The target is a bacterial HhH-GPD domain-containing protein.

Target sequence: MPAWQAPVVAAFARERRDPFSILVSCLLSLRTRDETTGPASRRLFRLARTPAALVRLSPRTLERAIYPVGFYRTKARTLRALARVLLERHAGRVPADLDALLALPGVGRKTANLVLTDAFGLPGICVDTCPRRGVAASR

Starting nanobody, numbered sequentially along the chain: QVQLQESGGGLVQPGGSLRLSCAASGDVSSILAMGWYRQSPGKQRELVATINNNGNAAHVYSVKGRFTISRENAKNAWYLQMNSLKPEDTGVYYCHAILESARTSWGQGTQVTVSS

Folding the sequences together gives this model.
């Protein structure tokens, strides 16, 4: 278990929605408008819906898929590294744990709380309106 | 390209402390996540702790409260502070970097032995 969690609580932390899709969409939405993030997320998910598939995309292919989200070159590098961390350190799954989420590249507290609440149905501290599956974050 | 060098291992009695260091050189700005792994005798290499480039860290259950991964500000060094060491913590400890390119790099390892 990647963090201190009571075994009963961990056993009930269920994947309610595709956590990887929610995580990626939230990262794409940072400093980016909704009308850009939605289509970019859909283009990316046609190419890669898993960490393994995402890390296999070339940097150019990933950049083109998410263009013109804000900071798309940096986001492409971050997403590839994030996918590698998930594969290498989390058995290819998004962790249902706040500290583990915060330790992922590019993931801040807002994104981590959104993933806990929207993907896993767990309590989090929602300090911001992070996009629900690809909507832009208000900041 | 990134090169990693661990140091700080050694022999310590149960209950003791050690601080491991991981010095990085080369394209260090490309490191987005650092981790510590260990390999105990007869076992597979396992994750101990992970930290991103903003300093946010997570530790596996078996070491939480005893070990702390950290990064030194303004330096190309990462640490694993190990307190309340137990014989089952014995093993070779490795640092492991994940880069912007999604490539990875391992250090050579440092031995930690917890024994009376």
């Amino acid at each position: 278990m990647p963090a201190w969690q009571a075994p009963v609580v961990a056993a009930f932390a269920r994947e309610r929605r595709d956590p990887f899709s929610i995580l990626v969409s939230c990262l794409l939405s940072l400093r980016t408008r909704d009308e850009t993030t939605g289509p970019a997320s859909r283009r990316l998910f046609r190419l890669a819906r898993t960490p393994a598939a995402l890390v296999r995309l070339s940097p150019r292919t990933l950049e083109r898929a998410i263009y013109p989200v804000g900071f798309y070159r940096t986001k492409a590098r971050t997403l590839r590294a994030l996918a590698r961390v998930l594969l290498e350190r989390h058995a290819g799954r998004v962790p249902a744990d706040l500290d583990a989420l915060l330790a992922l590249p590019g993931v801040g507290r807002k994104t981590a709380n959104l993933v806990l609440t929207d993907a896993f149905g767990l309590p989090g501290i929602c300090v911001d309106t992070c996009p629900r599956r690809g909507v832009a974050a208000s900041r | 390209q990134v090169q990693l060098q661990e140091s700080g291992g050694g022999l310590v009695q149960p209950g003791g402390s050690l601080r491991l260091s991981c010095a990085a050189s080369g394209d260090v700005s490309s490191i987005l996540a650092m981790g510590w792994y260990r390999q105990s005798p007869g076992k597979q290499r396992e994750l101990v702790a992970t930290i991103n480039n903003n300093g946010n860290a997570a530790h596996v259950y078996s070491v939480k409260g005893r070990f702390t991964i950290s990064r030194e500000n303004a330096k190309n060094a990462w640490y694993l502070q190990m307190n309340s060491l137990k014989p089952e913590d014995t093993g070779v400890y490795y640092c492991h970097a994940i880069l912007e390119s999604a490539r990875t790099s391992w250090g050579q390892g440092t031995q930690v032995t917890v024994s009376s």

All structures and binding effects described here are computed predictions; none has been measured.

## Trial 1: I98E

Against the target, the I98E variant is predicted to perform far worse than the parent sequence, meaning the best design so far. Ile98, in the binder's CDR3 loop, rests against Ala81, Arg84, Val85, Glu88 and Arg89 on a target helix. With glutamate there, no reliable bound structure emerges. The arginines might seem to invite an acid, but the change probably trades a close nonpolar fit for a partly buried charge. Ile98 stays.

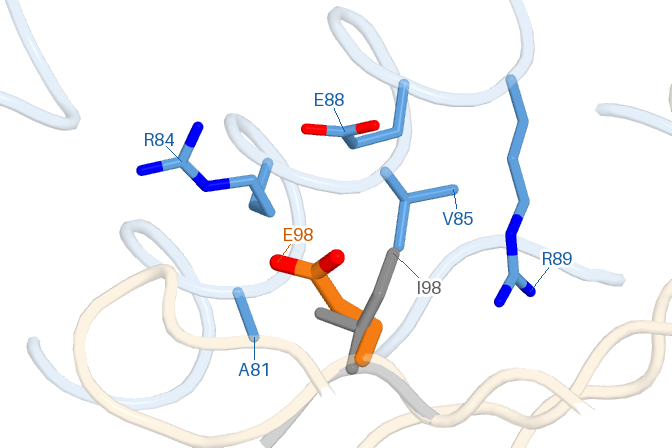
I98E overlaid on the parent's pose, with the old side chain gray, the new one orange, and target Ala81, Arg84, Val85, Glu88 and Arg89 blue. Dashes in these pictures mark polar contacts in a single prediction; a bond that most other predictions lack is treated as absent in the text.

## Trial 2: I51V/A57S/E100K

The I51V/A57S/E100K variant's predicted affinity is about the same as that of the parent sequence. The CDR2 changes affect residues that hardly reach the target. In CDR3, Glu100 gives up a salt bridge to target Arg77, which the new lysine only grazes. Elsewhere, target Arg89 loses a hydrogen bond with binder Met34 and gains one with binder Tyr37. The salt bridge seems dispensable in this combination, but the changes are not kept.

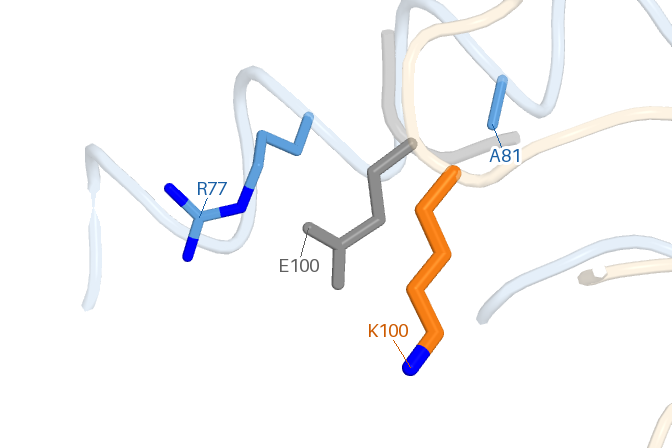
E100K beside target Arg77 and Ala81.

## Trial 3: G35R/A58Q/I98A

The computed effect of G35R/A58Q/I98A on binding is strongly negative, and the binder can no longer be placed with confidence. Alanine removes most of the Ile98 side chain that lay against the target helix. Binder Arg35 adds bulk and positive charge near target Arg89, while Gln58 may crowd target Asp99 and Ala100, where an alanine fitted. Any of these could be responsible, and all are dropped.

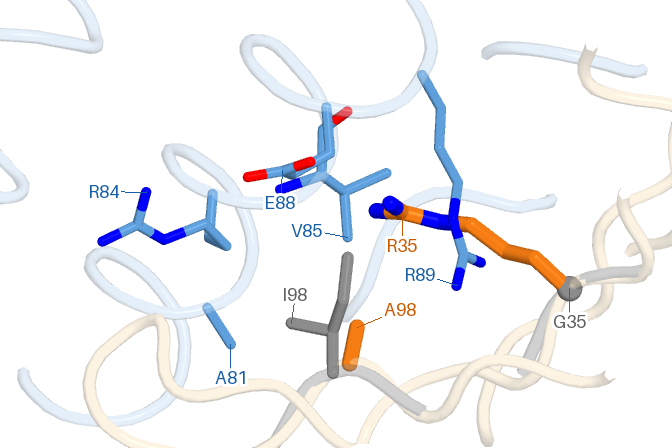
I98A and G35R overlaid on the parent's pose, with target Ala81, Arg84, Val85, Glu88 and Arg89.

## Trial 4: L32Q/N52Y/I98Y

Relative to the parent sequence, L32Q/N52Y/I98Y greatly weakens the modelled association, leaving no dependable complex. In the parent, Leu32 of CDR1 makes nonpolar contact with target Ala81 and Pro105, and Asn52 of CDR2 hydrogen-bonds to the backbone of target Leu102 and Leu104. Glutamine is more polar than leucine, and tyrosine may be too large for either site it takes. The set is discarded.

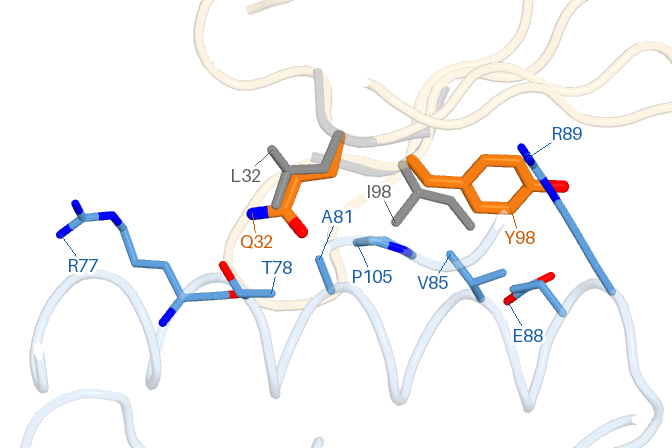
I98Y and L32Q overlaid on the parent's pose, near target Ala81, Val85, Glu88, Arg89 and Pro105.

## Trial 5: L32H/I98F/E100D

For mutant L32H/I98F/E100D, predicted binding is sharply diminished, with no convincing bound arrangement. Flat rings replace the binder's branched Leu32 and Ile98, which both meet target Ala81, and aspartate shortens the acid that paired with target Arg77. Poor fit along the helix is plausible, though the effects cannot be separated. The parent sequence stands.

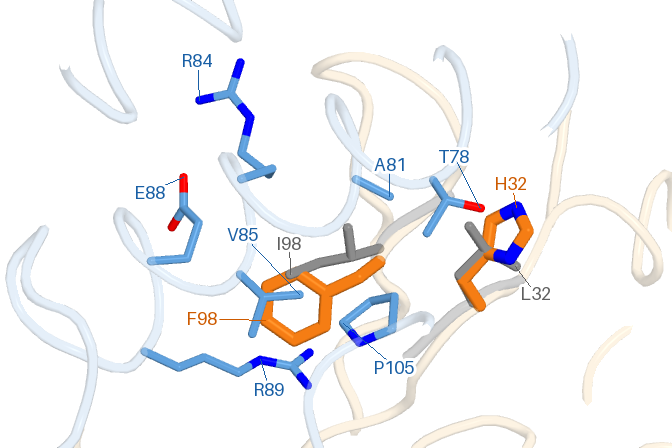
I98F and L32H overlaid on the parent's pose, near target Ala81, Arg84, Val85 and Pro105.

## Trial 6: A97S

Against the target, the A97S variant is predicted to perform much worse than the parent sequence. This CDR3 residue only brushes target Arg89 as either alanine or serine, and binder Asn56 even gains a hydrogen bond to the backbone of target Leu102. The contacts do not explain the loss. Ala97 stays.

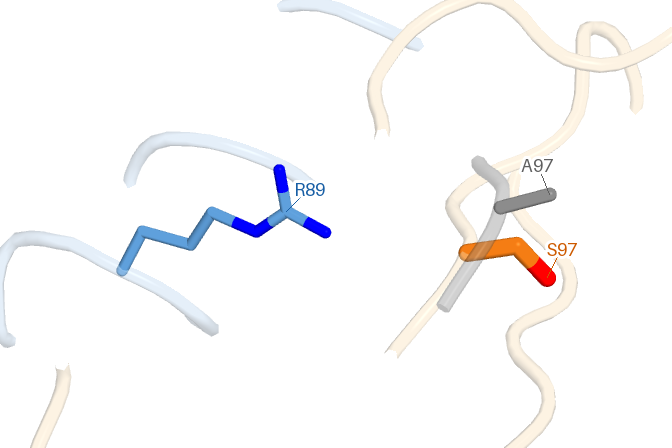
A97S beside target Arg89.

## Trial 7: A33L/G35K/I98V

The A33L/G35K/I98V variant's computed affinity is far lower than the parent's, and its position on the target is unresolved. In CDR1, Ala33 and Gly35 sit just within reach of target Arg89, so larger residues could crowd it, and lysine could repel it too. Valine also trims a carbon from binder Ile98. None of these changes is carried forward.

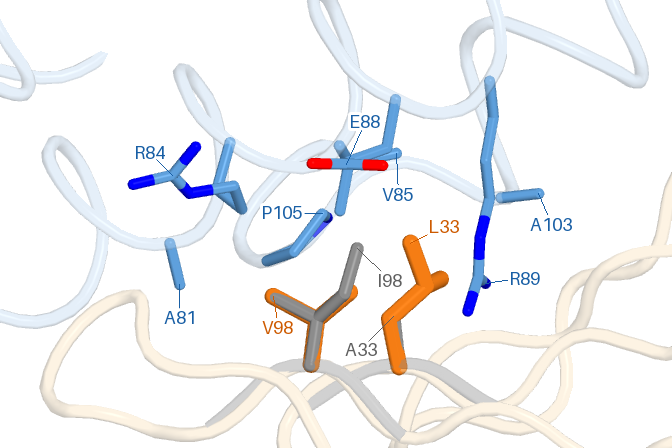
I98V and A33L overlaid on the parent's pose, near target Ala81, Val85, Arg89 and Pro105.

## Trial 8: N53D

The predicted effect of N53D on binding is positive. Neither asparagine nor aspartate makes a lasting target contact at this CDR2 position, so direct contacts cannot account for the gain. One possibility is that a negative charge here complements the arginine-rich target helix from a distance. The variant becomes the parent sequence.

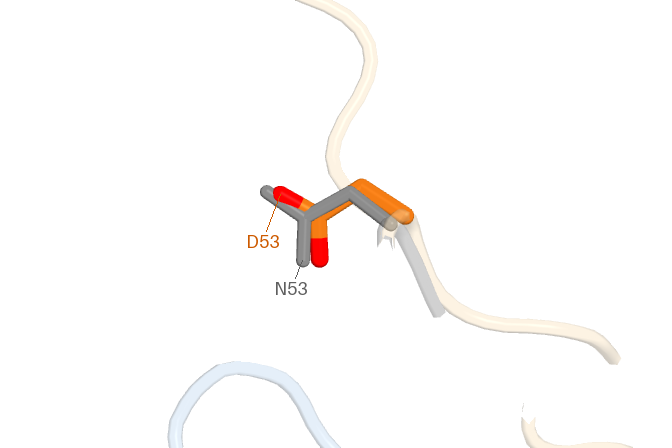
N53D, with no target residue close enough to draw.

## Trial 9: N56V

Relative to the new parent sequence, N56V greatly weakens the predicted association. Asn56 in CDR2 leans on target Leu102, and valine touches target Ala103 as well. Some framework contacts also appear, but binder Asn52 loses its hydrogen bond to target Leu104, binder Ile98 leaves target Ala81, and binder Glu100 loses its salt bridge to target Arg77. The extra packing may come at the cost of the wider fit, and Asn56 is retained.

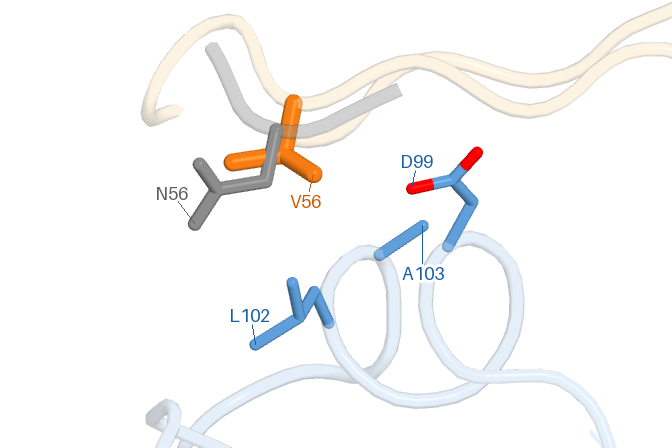
N56V beside target Asp99, Leu102 and Ala103.

## Trial 10: A33S/S101T/T104V

For mutant A33S/S101T/T104V, modelled binding is enhanced. Where binder Ala33 only skimmed target Arg89, serine's small hydroxyl now forms a hydrogen bond with it. In CDR3, Thr101 keeps the backbone hydrogen bond that serine made to target Arg80. Val104 retains threonine's contact with target Arg84 and adds target Glu88, plausibly using the nonpolar stems of those charged side chains. No single change can be credited, and all three join N53D in the parent sequence.

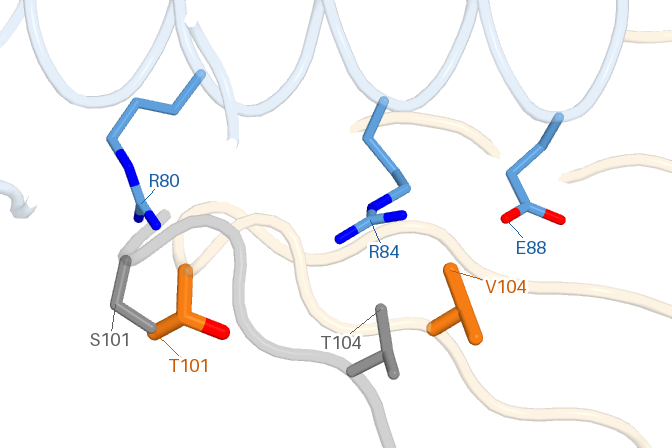
T104V and S101T beside target Arg80, Arg84 and Glu88.

## Trial 11: M34V/I98L/T101S

Against the target, the M34V/I98L/T101S variant is predicted to fare far worse than the parent sequence. Leucine is an isomer of isoleucine, yet binder Leu98 keeps contact only with target Val85 and Glu88. The backbone hydrogen bonds from binder positions 34 and 96 to target Arg89 disappear, as does that from position 101 to target Arg80.

New contacts, including a salt bridge from binder Lys64 to target Asp97, do not compensate. Since Ser101 held its bond in earlier designs, M34V and I98L are the likelier causes. The set is dropped.

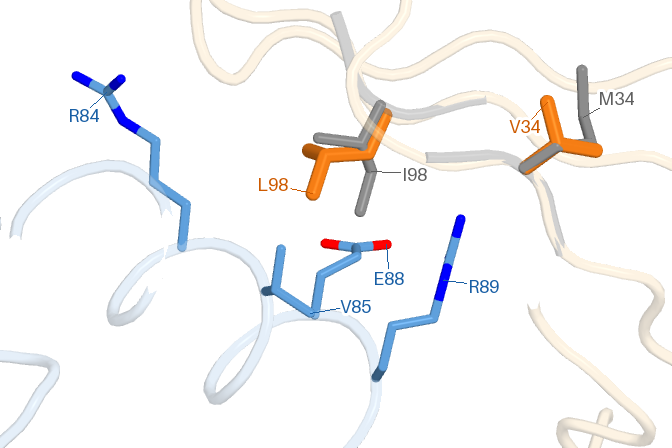
I98L and M34V, with the parent overlaid on the new pose, beside target Arg84, Val85, Glu88 and Arg89.

## Trial 12: T50P

The T50P variant's expected affinity is much lower than the parent's, and no trustworthy complex is found. Thr50 in CDR2 hydrogen-bonds to target Arg89. Proline has neither a hydroxyl nor a backbone NH, so it probably removes that bond and may distort the binder's strand as well. Thr50 stays.

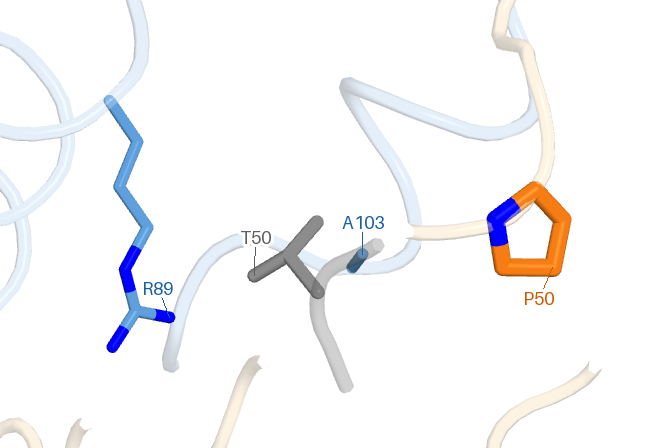
T50P overlaid on the parent's pose, with target Arg89 and Ala103.

## Trial 13: N54D

The modelled effect of N54D on binding is strongly negative. Asn54 in CDR2 has no stable contact with the target, yet the variant lacks a reliable binding position, a result the contacts leave unexplained. The same substitution helped next door at position 53, so negative charge is no general recipe for this loop. The change is not kept.

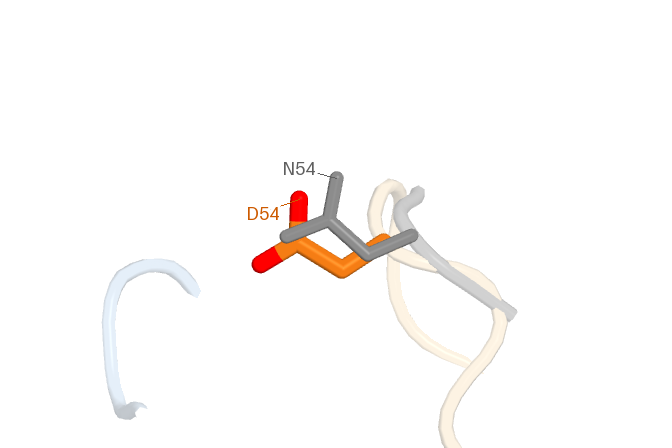
N54D overlaid on the parent's pose, with no target residue near enough to show.

## Trial 14: S33D/T50V/N52S

Relative to the parent sequence, S33D/T50V/N52S severely weakens the computed association, and no clear bound structure results. Each change replaces a hydrogen-bonding binder residue. Val50 lacks threonine's hydroxyl for target Arg89, and Ser52 may be too short to reach the backbone of target Leu102 and Leu104. Asp33 could in principle pair with Arg89, but it does not rescue this combination, which is discarded.

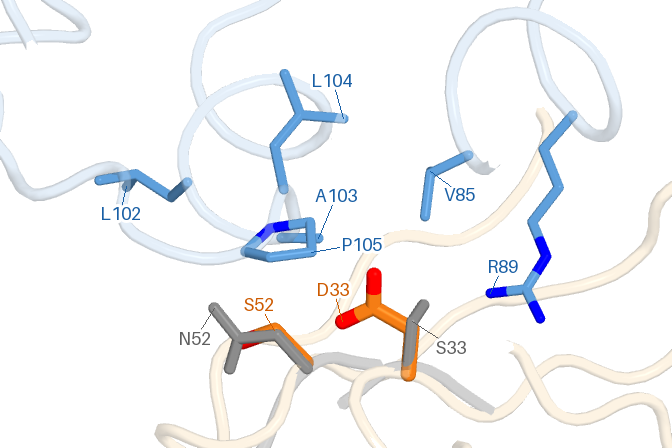
N52S and S33D overlaid on the parent's pose, near target Val85, Arg89, Leu102 and Leu104.

## Trial 15: I98F

For mutant I98F, predicted binding is greatly diminished, and the binder has no well-defined place on the target. This isolates a change from trial 5, now in a later parent. Phenylalanine is hydrophobic too, so the target patch around Ala81 and Val85 appears to need isoleucine's size and shape as well. Ile98 stays.

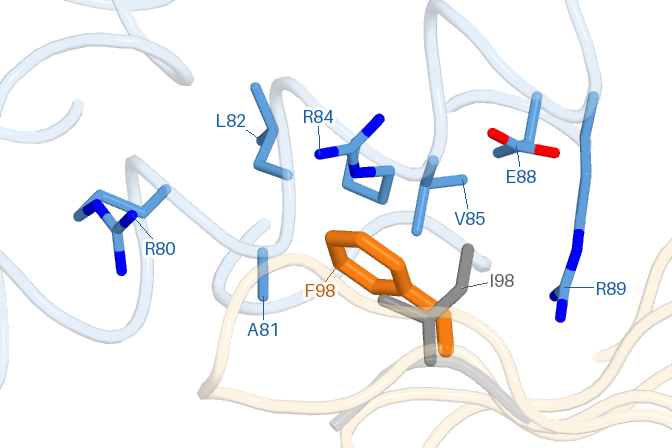
I98F overlaid on the parent's pose, near target Ala81, Arg84, Val85, Glu88 and Arg89.

## What the target wants

The best design overall is A33S/N53D/S101T/T104V, which has a confidently modelled interface and is predicted to bind far better than the starting nanobody.

Final sequence: QVQLQESGGGLVQPGGSLRLSCAASGDVSSILSMGWYRQSPGKQRELVATINDNGNAAHVYSVKGRFTISRENAKNAWYLQMNSLKPEDTGVYYCHAILETARVSWGQGTQVTVSS

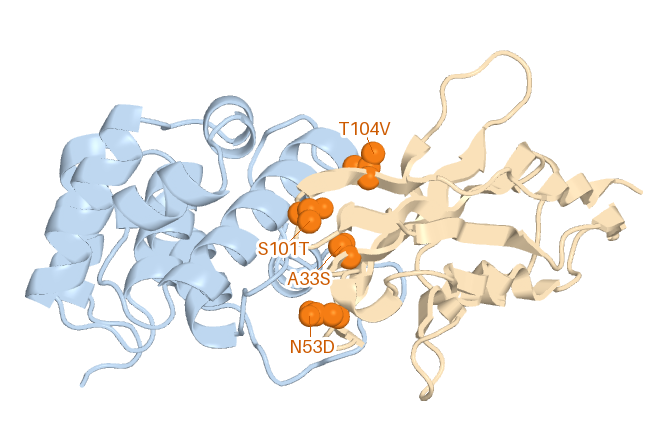
The final complex, with the target pale blue, the binder pale orange and the A33S/N53D/S101T/T104V side chains as orange spheres.

The predictions favor isoleucine at binder position 98, set against the target helix from Ala81 to Arg89. Every variant that replaces it does far worse, although only glutamate and phenylalanine are tried alone. They also favor neutral hydrogen-bond partners around target Arg89: the binder's Ser33, Thr50 and His96, plus the backbone of Met34, with framework Tyr37 and Leu47 packed alongside.

In CDR3, the favored design uses the backbone at positions 101 and 102 to hold target Arg80 and Arg84, and a compact nonpolar Val104 to cover target Arg84 and Glu88. Binder Glu100's salt bridge looks more negotiable. In CDR2, it has Asn52's amide bonded to the target backbone, Asn56 against target Leu102, a small Ala58 against target Asp99 and Ala100, and Asp53 outside the direct interface.

The predictions argue against proline at binder position 50 and valine at 56 and, less certainly because those changes come in groups, against bulky residues at 33, 35, 52 and 58. Positions with little target contact are not automatically free to vary, either: A97S and N54D look mild, yet each causes a large loss in predicted binding.